Student: The target is a 2Fe-2S ferredoxin-type domain-containing protein from Myxococcales, possibly just one domain of it, and the binder is a nanobody.

Target sequence: MPEITFESSDGSQKKTVNAPEGGALADLCDDHAAPIPFSCRSASCATCHIEVIEGADALLPPEEEELDVLDAVCSKPPKYRLACCAKLRAGAGKVIVRAQNEY

Starting nanobody: EVQLVESGGGLVQAGGSLRLSCAASGFTISDNNMYWYRQAPGKEREWVAAIFSSGKTYYADSVKGRFTISRDNSKNTVYLQMNSLKPEDTAVYYCNVVWDYSSYDYTDYWGQGTQVTVSS

The two are predicted to dock like this:
């Protein structure tokens, strides 16, 4: 079952979403009130910076703009991604991501 | 029909070099972002390198400085030049393209993979 768990940065909040067809993480977070902070939503900041705890292959590969922001904050894919840029593959297995920031 | 066919894998001693090829058909590689992944036994598939339609290249930290992604648009082929190989580079290497990445109705395509084995 394609399932993604979003965790707050301190681990105090968790939201698990079933997403059999995949989808943009930003949309999944908005639809289910997941504890990931967003600001620009356009790969121009790192507010939505996440650590991929499990299931990194279930996310589509990063594109050029995401990689530029990750480099600027000294983060390395696939362990670290920007949730506003990330998309979950359809039929993906279990995925766990954790916010690196708080609002 | 979109196809990706990897080749060039084999057995090599640590410190050696290999060049992988990914022959594409059914689309133009220069119009798309092309990726190399690898998967070692019992591990998650991991991203290794990208060449974007712009020609810009990116590498995972574990291979930076040792691997070079390139393309030959006249042959519609992407390459991965692997130098200074280490036993931890042992994996099946896959070529990948993501179709229509900017939409919700994306499709991605994978090749069959080519085995690279690095002996110590």
């Amino acid at each position: 079952m394609p399932e993604i768990t979003f965790e707050s940065s301190d681990g105090s909040q968790k939201k698990t979403v079933n997403a059999p067809e995949g989808g943009a993480l930003a949309d999944l977070c908005d639809d289910h009130a997941a504890p990931i902070p967003f600001s620009c939503r356009s790969a121009s900041c790192a507010t939505c910076h996440i650590e991929v705890i499990e299931g990194a292959d279930a996310l589509l590969p990063p594109e050029e703009e995401e990689l530029d922001v990750l480099d600027a904050v000294c983060s390395k894919p696939p362990k670290y991604r920007l949730a506003c840029c990330a998309k979950l593959r359809a039929g993906a297995g279990k995925v766990i991501v954790r916010a690196q920031n708080e609002y | 029909e979109v196809q990706l066919v990897e080749s060039g894998g084999g057995l090599v001693q640590a410190g050696g070099s290999l060049r992988l090829s990914c022959a594409a058909s059914g689309f133009t590689i220069s119009d798309n972002n092309m990726y190399w992944y690898r998967q070692a036994p019992g591990k998650e598939r991991e991203w290794v390198a990208a060449i974007f339609s712009s020609g810009k290249t990116y590498y995972a930290d574990s291979v930076k400085g040792r691997f070079t992604i390139s393309r030959d648009n006249s042959k519609n082929t992407v390459y991965l030049q692997m130098n200074s190989l280490k036993p931890e580079d042992t994996a099946v290497y896959y070529c990948n393209v993501v179709w229509d990445y900017s939409s919700y109705d994306y499709t991605d395509y994978w090749g069959q993979g080519t085995q690279v084995t690095v002996s110590s």

Numbering each chain sequentially, how does this design sit?

Tutor: All the structures here are models, and each edit's effect is inferred from a computed assessment of the interface, with nothing measured. The nanobody's CDR2 meets an acidic stretch of the target that includes E63, E64 and D68, with hydrophobic L67 among them. The binder's Y35, Y37 and V98 gather around the target's P61. CDR3 covers the target's L60 and reaches K87 and R89, while the framework touches K76 and P77.

Student: What does F52L do in CDR2?

Tutor: Predicted binding is essentially unchanged. The phenylalanine lies against the target's E63, E64 and L67. Leucine gives up E63 but keeps the other contacts, which seems to be enough in this setting. The starting design remains the parent sequence, the one that further edits build on.

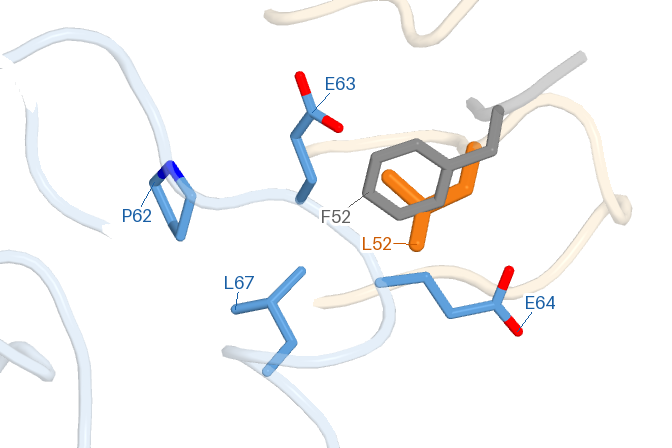
F52L beside the target's P62, E63, E64 and L67, with the old side chain gray, the new one orange and target residues blue. Throughout, dashed lines are the polar contacts of just the one model drawn; the discussion ignores those that don't recur across predictions.

Student: What about F52Y together with K56R, also in CDR2?

Tutor: Predicted binding is improved, and this variant becomes the parent sequence. Tyrosine keeps the ring's contacts and adds a hydrogen bond to the backbone of the target's P62, while the binder's Y35 loses its bond there. Lysine at 56 forms salt bridges with the target's E64 and D68. Arginine bridges D68 and D71 instead and rests against both E64 and L67. Its broad, charged tip plausibly suits this acidic helix, but either edit could account for the gain.

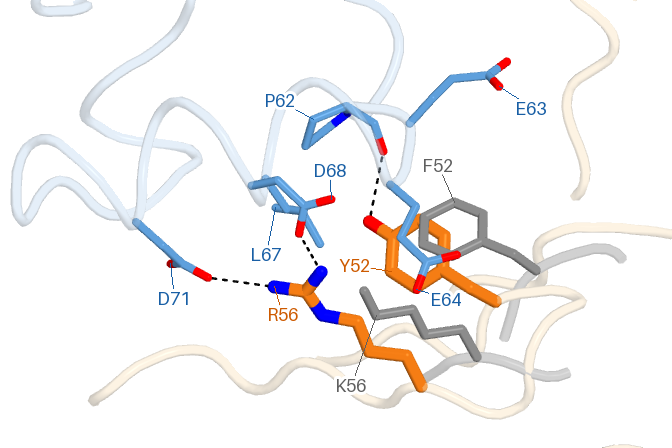
F52Y and K56R with the target's P62, E63, E64, L67, D68 and D71.

Student: And D108E, in CDR3?

Tutor: Computed binding goes up, so the edit is carried forward. Aspartate already makes a salt bridge with the target's R89. Glutamate, one methylene longer, keeps that bridge and also lies against the arginine. The extra reach probably allows a closer fit at the same charge.

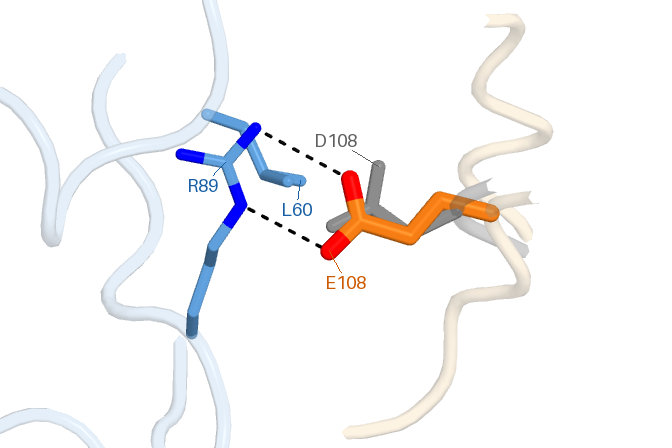
D108E near the target's L60 and R89.

Student: How does Y58K in CDR2 fare with D100N in CDR3?

Tutor: That variant ranks lower and is set aside. Lysine stays against the target's L67 and gains a salt bridge to D71, but loses the tyrosine's contact with P77 and its hydrogen bond to that backbone. In the parent sequence, D100 pairs with the target's K87 while sitting near the like-charged E63. Asparagine hydrogen-bonds to both but gives up the salt bridge. Removing a repulsion may cost an attraction here, though the two edits cannot be separated.

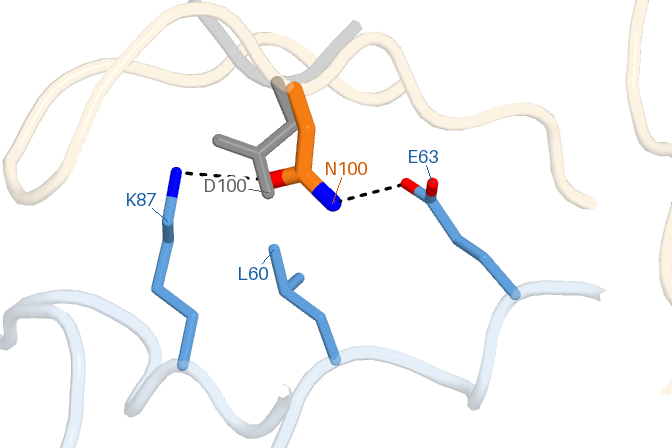
D100N among the target's L60, E63 and K87.

Student: What happens with Y58I alone?

Tutor: The predicted effect is positive, and I58 joins the parent sequence. Isoleucine keeps the contact with the target's L67 and lets go of P77. Elsewhere, the binder's W47 shifts from the target's P62 and P77 to P78, and the binder's N33 gains a hydrogen bond to the target's E63. A compact hydrophobic side chain may suit L67 while letting its neighbors settle. The tyrosine's hydrogen bond appears dispensable.

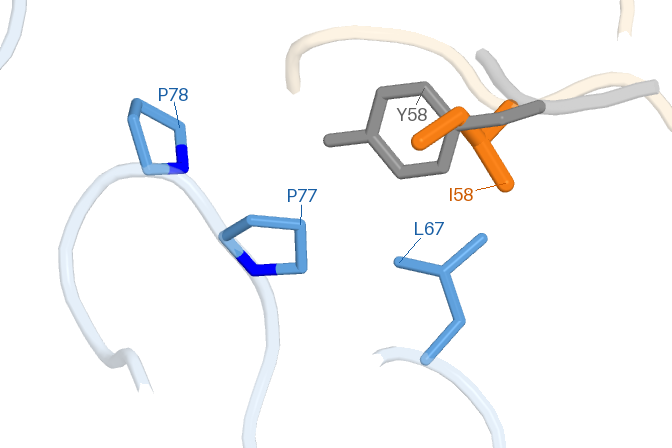
Y58I with the target's L67, P77 and P78.

Student: What about Y52N with D100Q?

Tutor: Computed binding drops sharply, and the model cannot place the nanobody with confidence, so there are no new contacts to read. The edits remove the ring lying along the target's E63, E64 and L67, and the charge that pairs with K87. Either loss could matter.

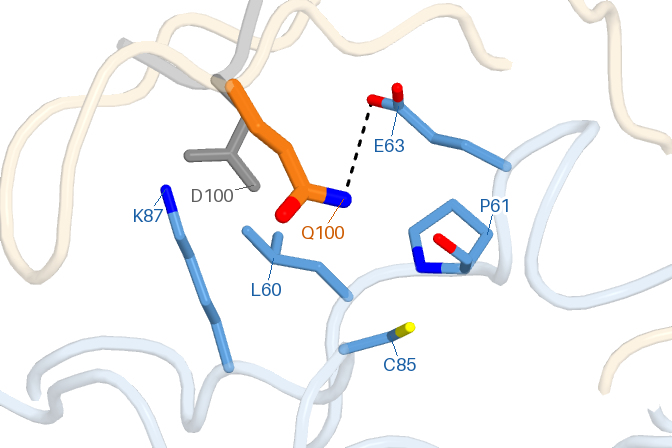
D100Q with the target's L60, P61, E63, C85 and K87.

Student: And S54P in CDR2 with E108R?

Tutor: This pair is computed to be strongly unfavorable, again with no reliable docked arrangement. In the parent sequence, S54 hydrogen-bonds to the target's E64 and E108 pairs with R89. Proline lacks the hydroxyl and constrains the backbone, while arginine would bring a positive charge up to another. Both are plausible causes, and neither is isolated.

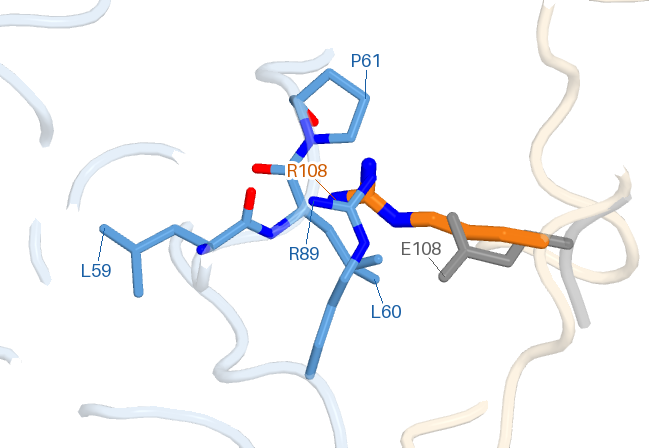
E108R, laid onto the earlier design's pose, with the target's L59, L60, P61 and R89.

Student: What does Y52Q do by itself?

Tutor: It ranks far lower. Glutamine touches only the target's E64, losing the tyrosine's contacts with E63 and L67 and its bond to the P62 backbone. The binder's N33 also loses its bond to E63. A flexible polar chain seems unable to cover this surface as the ring does.

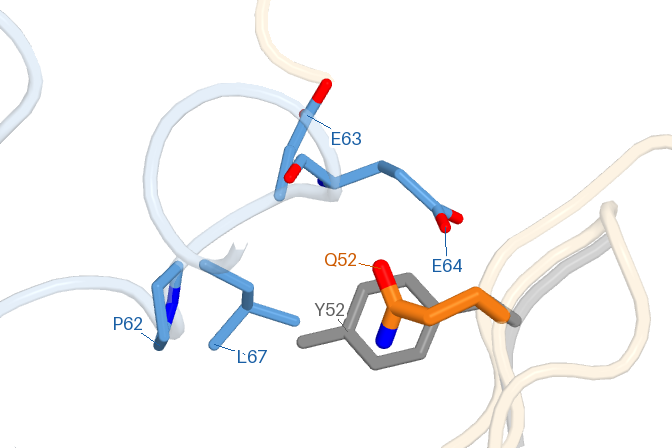
Y52Q beside the target's P62, E63, E64 and L67.

Student: And R56Q?

Tutor: Predicted binding is reduced. In the parent sequence, arginine now makes salt bridges with the target's E64, D68 and D71 and leans on L67. Glutamine retains only a contact with E64. This single edit suggests that a long, positively charged side chain matters opposite the acidic helix.

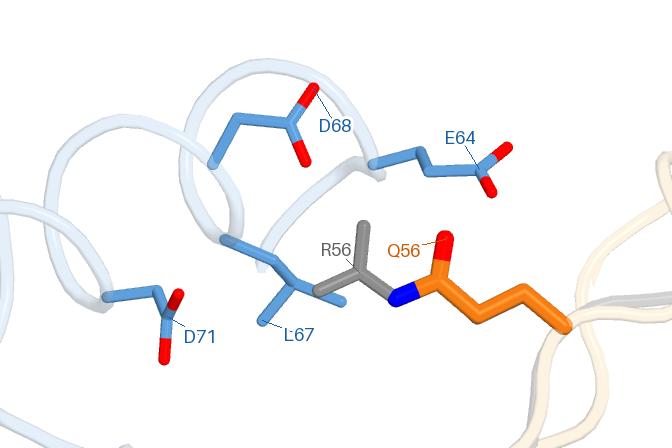
R56Q facing the target's E64, L67, D68 and D71.

Student: What if E108D puts the aspartate back?

Tutor: Computed binding goes down. The salt bridge with the target's R89 survives, but the additional close contact with that side chain disappears. This mirrors D108E and supports the idea that length counts as well as charge.

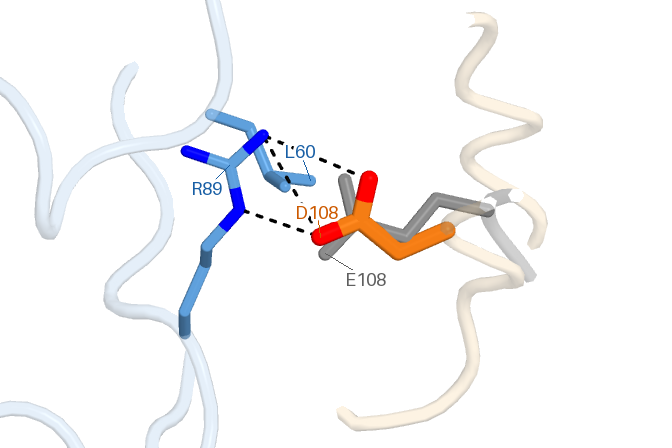
E108D near the target's L60 and R89.

Student: How about Y35W in CDR1 with Y106H in CDR3?

Tutor: The predicted effect is strongly negative. Tryptophan keeps the tyrosine's contact with the target's P61 and extends to P62. Y106 spans the target's L60, K87 and R89 and hydrogen-bonds to the A90 backbone, whereas histidine reaches only L60. The binder's E108 also sits less closely against R89. The thinner CDR3 contact could explain the fall, but so could the bulkier ring at 35.

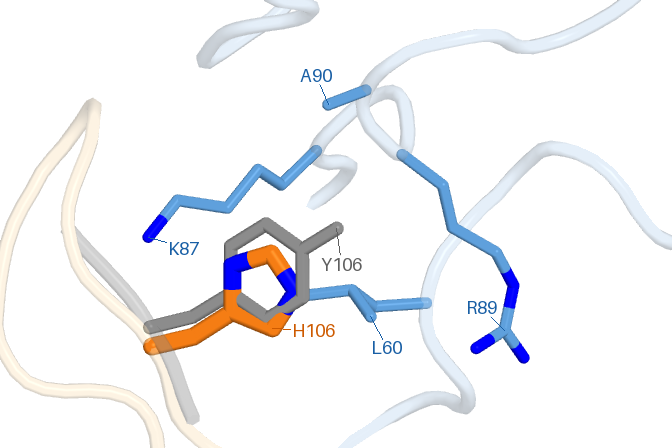
Y106H with the target's L60, K87, R89 and A90.

Student: And D105L with Y106F, both in CDR3?

Tutor: The variant ranks lower. The backbone of D105 hydrogen-bonds to the target's K87, while leucine makes no consistent contact, perhaps because the loop shifts. Phenylalanine stays against the target's L60 and R89 but loses K87 and, lacking a hydroxyl, the bond to A90. These polar links may help hold CDR3, though each edit's share is unknown.

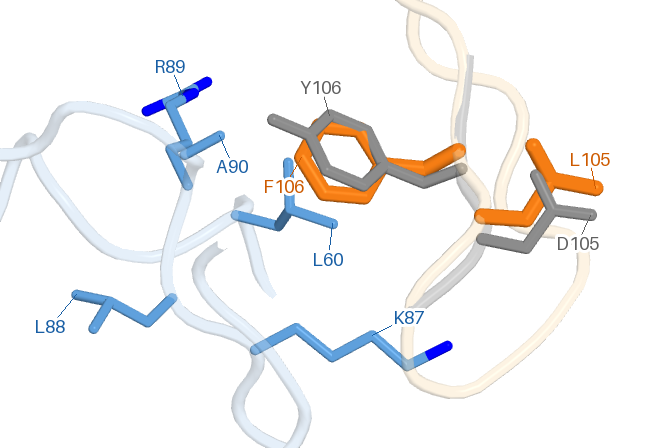
Y106F and D105L with the target's L60, K87, L88, R89 and A90.

Student: What comes of R56K with D100Y?

Tutor: Predicted binding is greatly reduced. Lysine still bridges the target's D68 and D71, but loses the E64 salt bridge and the L67 contact. Tyrosine at 100 touches the target's L60, E63 and K87 and bonds to the P61 backbone, yet cannot form aspartate's salt bridge with K87. The binder's N33, V98 and S102 also lose contacts. Whichever edit is responsible, the new ring's contacts do not make up the difference.

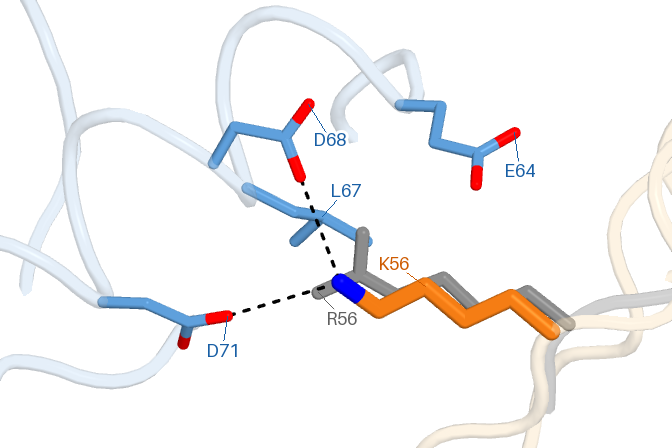
R56K facing the target's E64, L67, D68 and D71.

Student: What does Y35I do alone?

Tutor: It is computed to be very unfavorable. Isoleucine still touches the target's P61, as tyrosine does, so the visible changes lie elsewhere. The binder's Y101 comes against the target's L60, P61 and E63, while N33 loses its bond to E63, and D100 and S102 lose their links to K87. The tyrosine at 35 may help hold the neighboring loops in position.

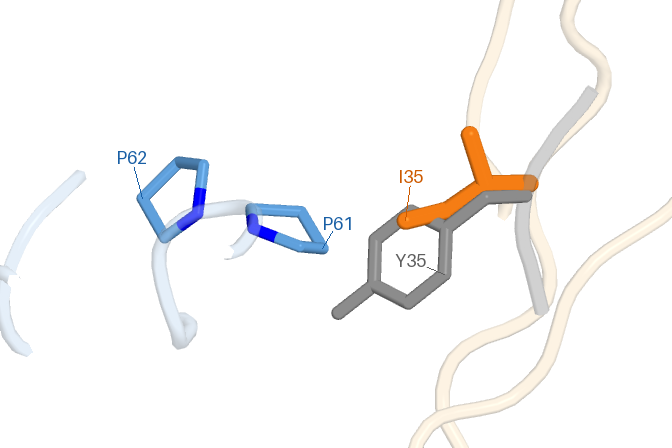
Y35I beside the target's P61 and P62.

Student: And Y35V?

Tutor: This one also ranks far lower. Valine keeps the contact with the target's P61, with the same shift of the binder's Y101 and the same lost links to E63 and K87. Merely touching the proline seems insufficient when a smaller, branched side chain replaces the ring.

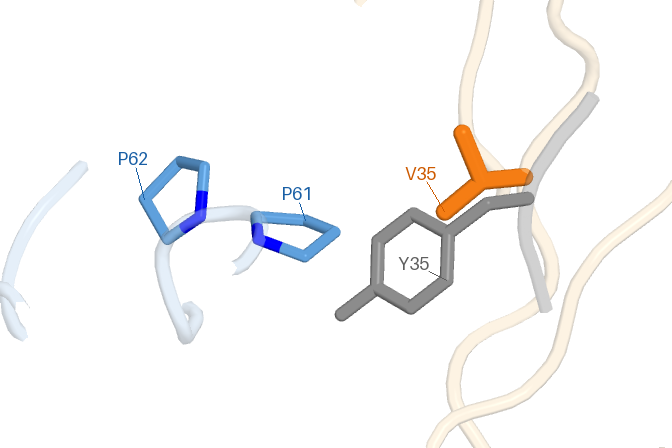
Y35V beside the target's P61 and P62.

Student: What about N33S, in CDR1?

Tutor: The predicted effect is negative. Asparagine hydrogen-bonds to the target's E63, whereas serine has no lasting contact with the target, probably because it is too short. The binder's D105 also loses its backbone bond to the target's K87.

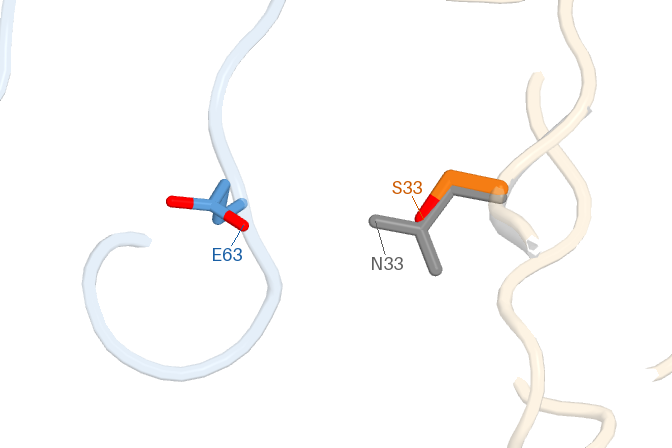
N33S near the target's E63.

Student: How does Y52I fare?

Tutor: Computed binding goes down steeply. Isoleucine keeps the target's E64 and L67 but loses E63 and the bond to the P62 backbone. The binder's Y35 picks up a bond to that backbone, while N33 loses its bond to E63. Leucine makes the same direct contacts in F52L without a penalty, so these contacts alone do not explain the drop. Isoleucine's branching near the backbone may matter, as may the different parent sequence, where tyrosine is the residue being replaced.

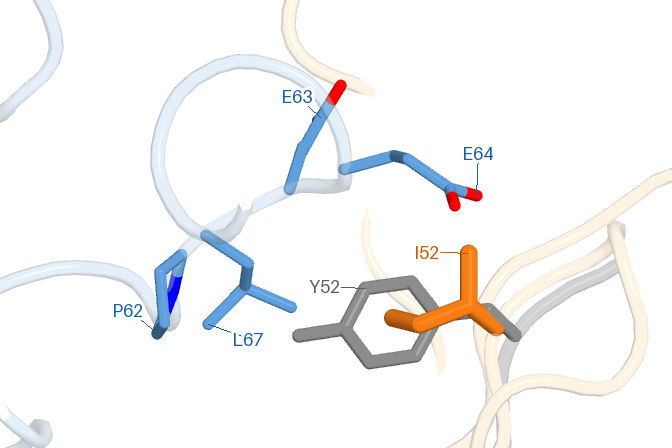
Y52I beside the target's P62, E63, E64 and L67.

Student: And N33Y?

Tutor: Predicted binding is much reduced. The ring touches the target's E63 without making asparagine's hydrogen bond. The binder's Y101 moves against P61 and E63, D100 and S102 lose their links to the target's K87, and S103 loses a backbone bond to the target's A24. The added bulk may push CDR3 out of place.

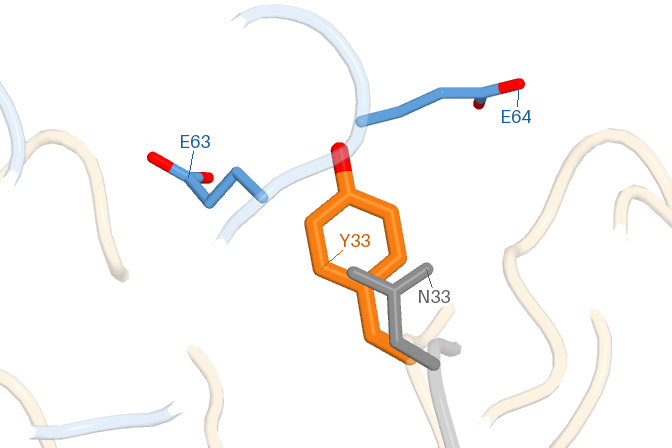
N33Y near the target's E63 and E64.

Student: Which design comes out best overall?

Tutor: The one carrying F52Y, K56R, Y58I and D108E. It ranks far higher than the start, and its interface is predicted with confidence.

Its sequence is: EVQLVESGGGLVQAGGSLRLSCAASGFTISDNNMYWYRQAPGKEREWVAAIYSSGRTIYADSVKGRFTISRDNSKNTVYLQMNSLKPEDTAVYYCNVVWDYSSYDYTEYWGQGTQVTVSS

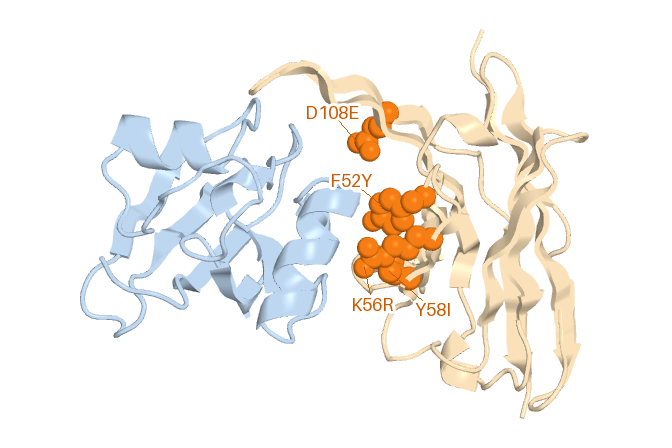
The whole final complex, with the target pale blue, the binder pale orange and the side chains that differ from the start as orange spheres.

Student: So what does this target want from a binder?

Tutor: The predictions favor matching charges on both sides of the site, with close packing between them. Along the target's acidic helix, they favor arginine at binder position 56 for E64, D68 and D71, tyrosine at 52 along P62 to L67, and a compact hydrophobic isoleucine at 58 against L67. On the basic side, glutamate at 108 suits the target's R89 better than the shorter aspartate. In between, the binder does best with tyrosine at 35 over P61 and asparagine at 33 bonding to E63.

The best design also keeps S54 bonded to the target's E64, D100 paired with K87, D105 with its backbone bond to K87, and Y106 spanning L60 to R89. These are only changed in pairs of edits, so their individual importance is less certain.

The predictions argue against glutamine or isoleucine at 52, glutamine in place of the charge at 56, small branched side chains at 35, and either serine or a bulky tyrosine at 33. They also favor protecting CDR3's links to the target's K87, since several variants that gain contacts elsewhere while losing those links rank far lower.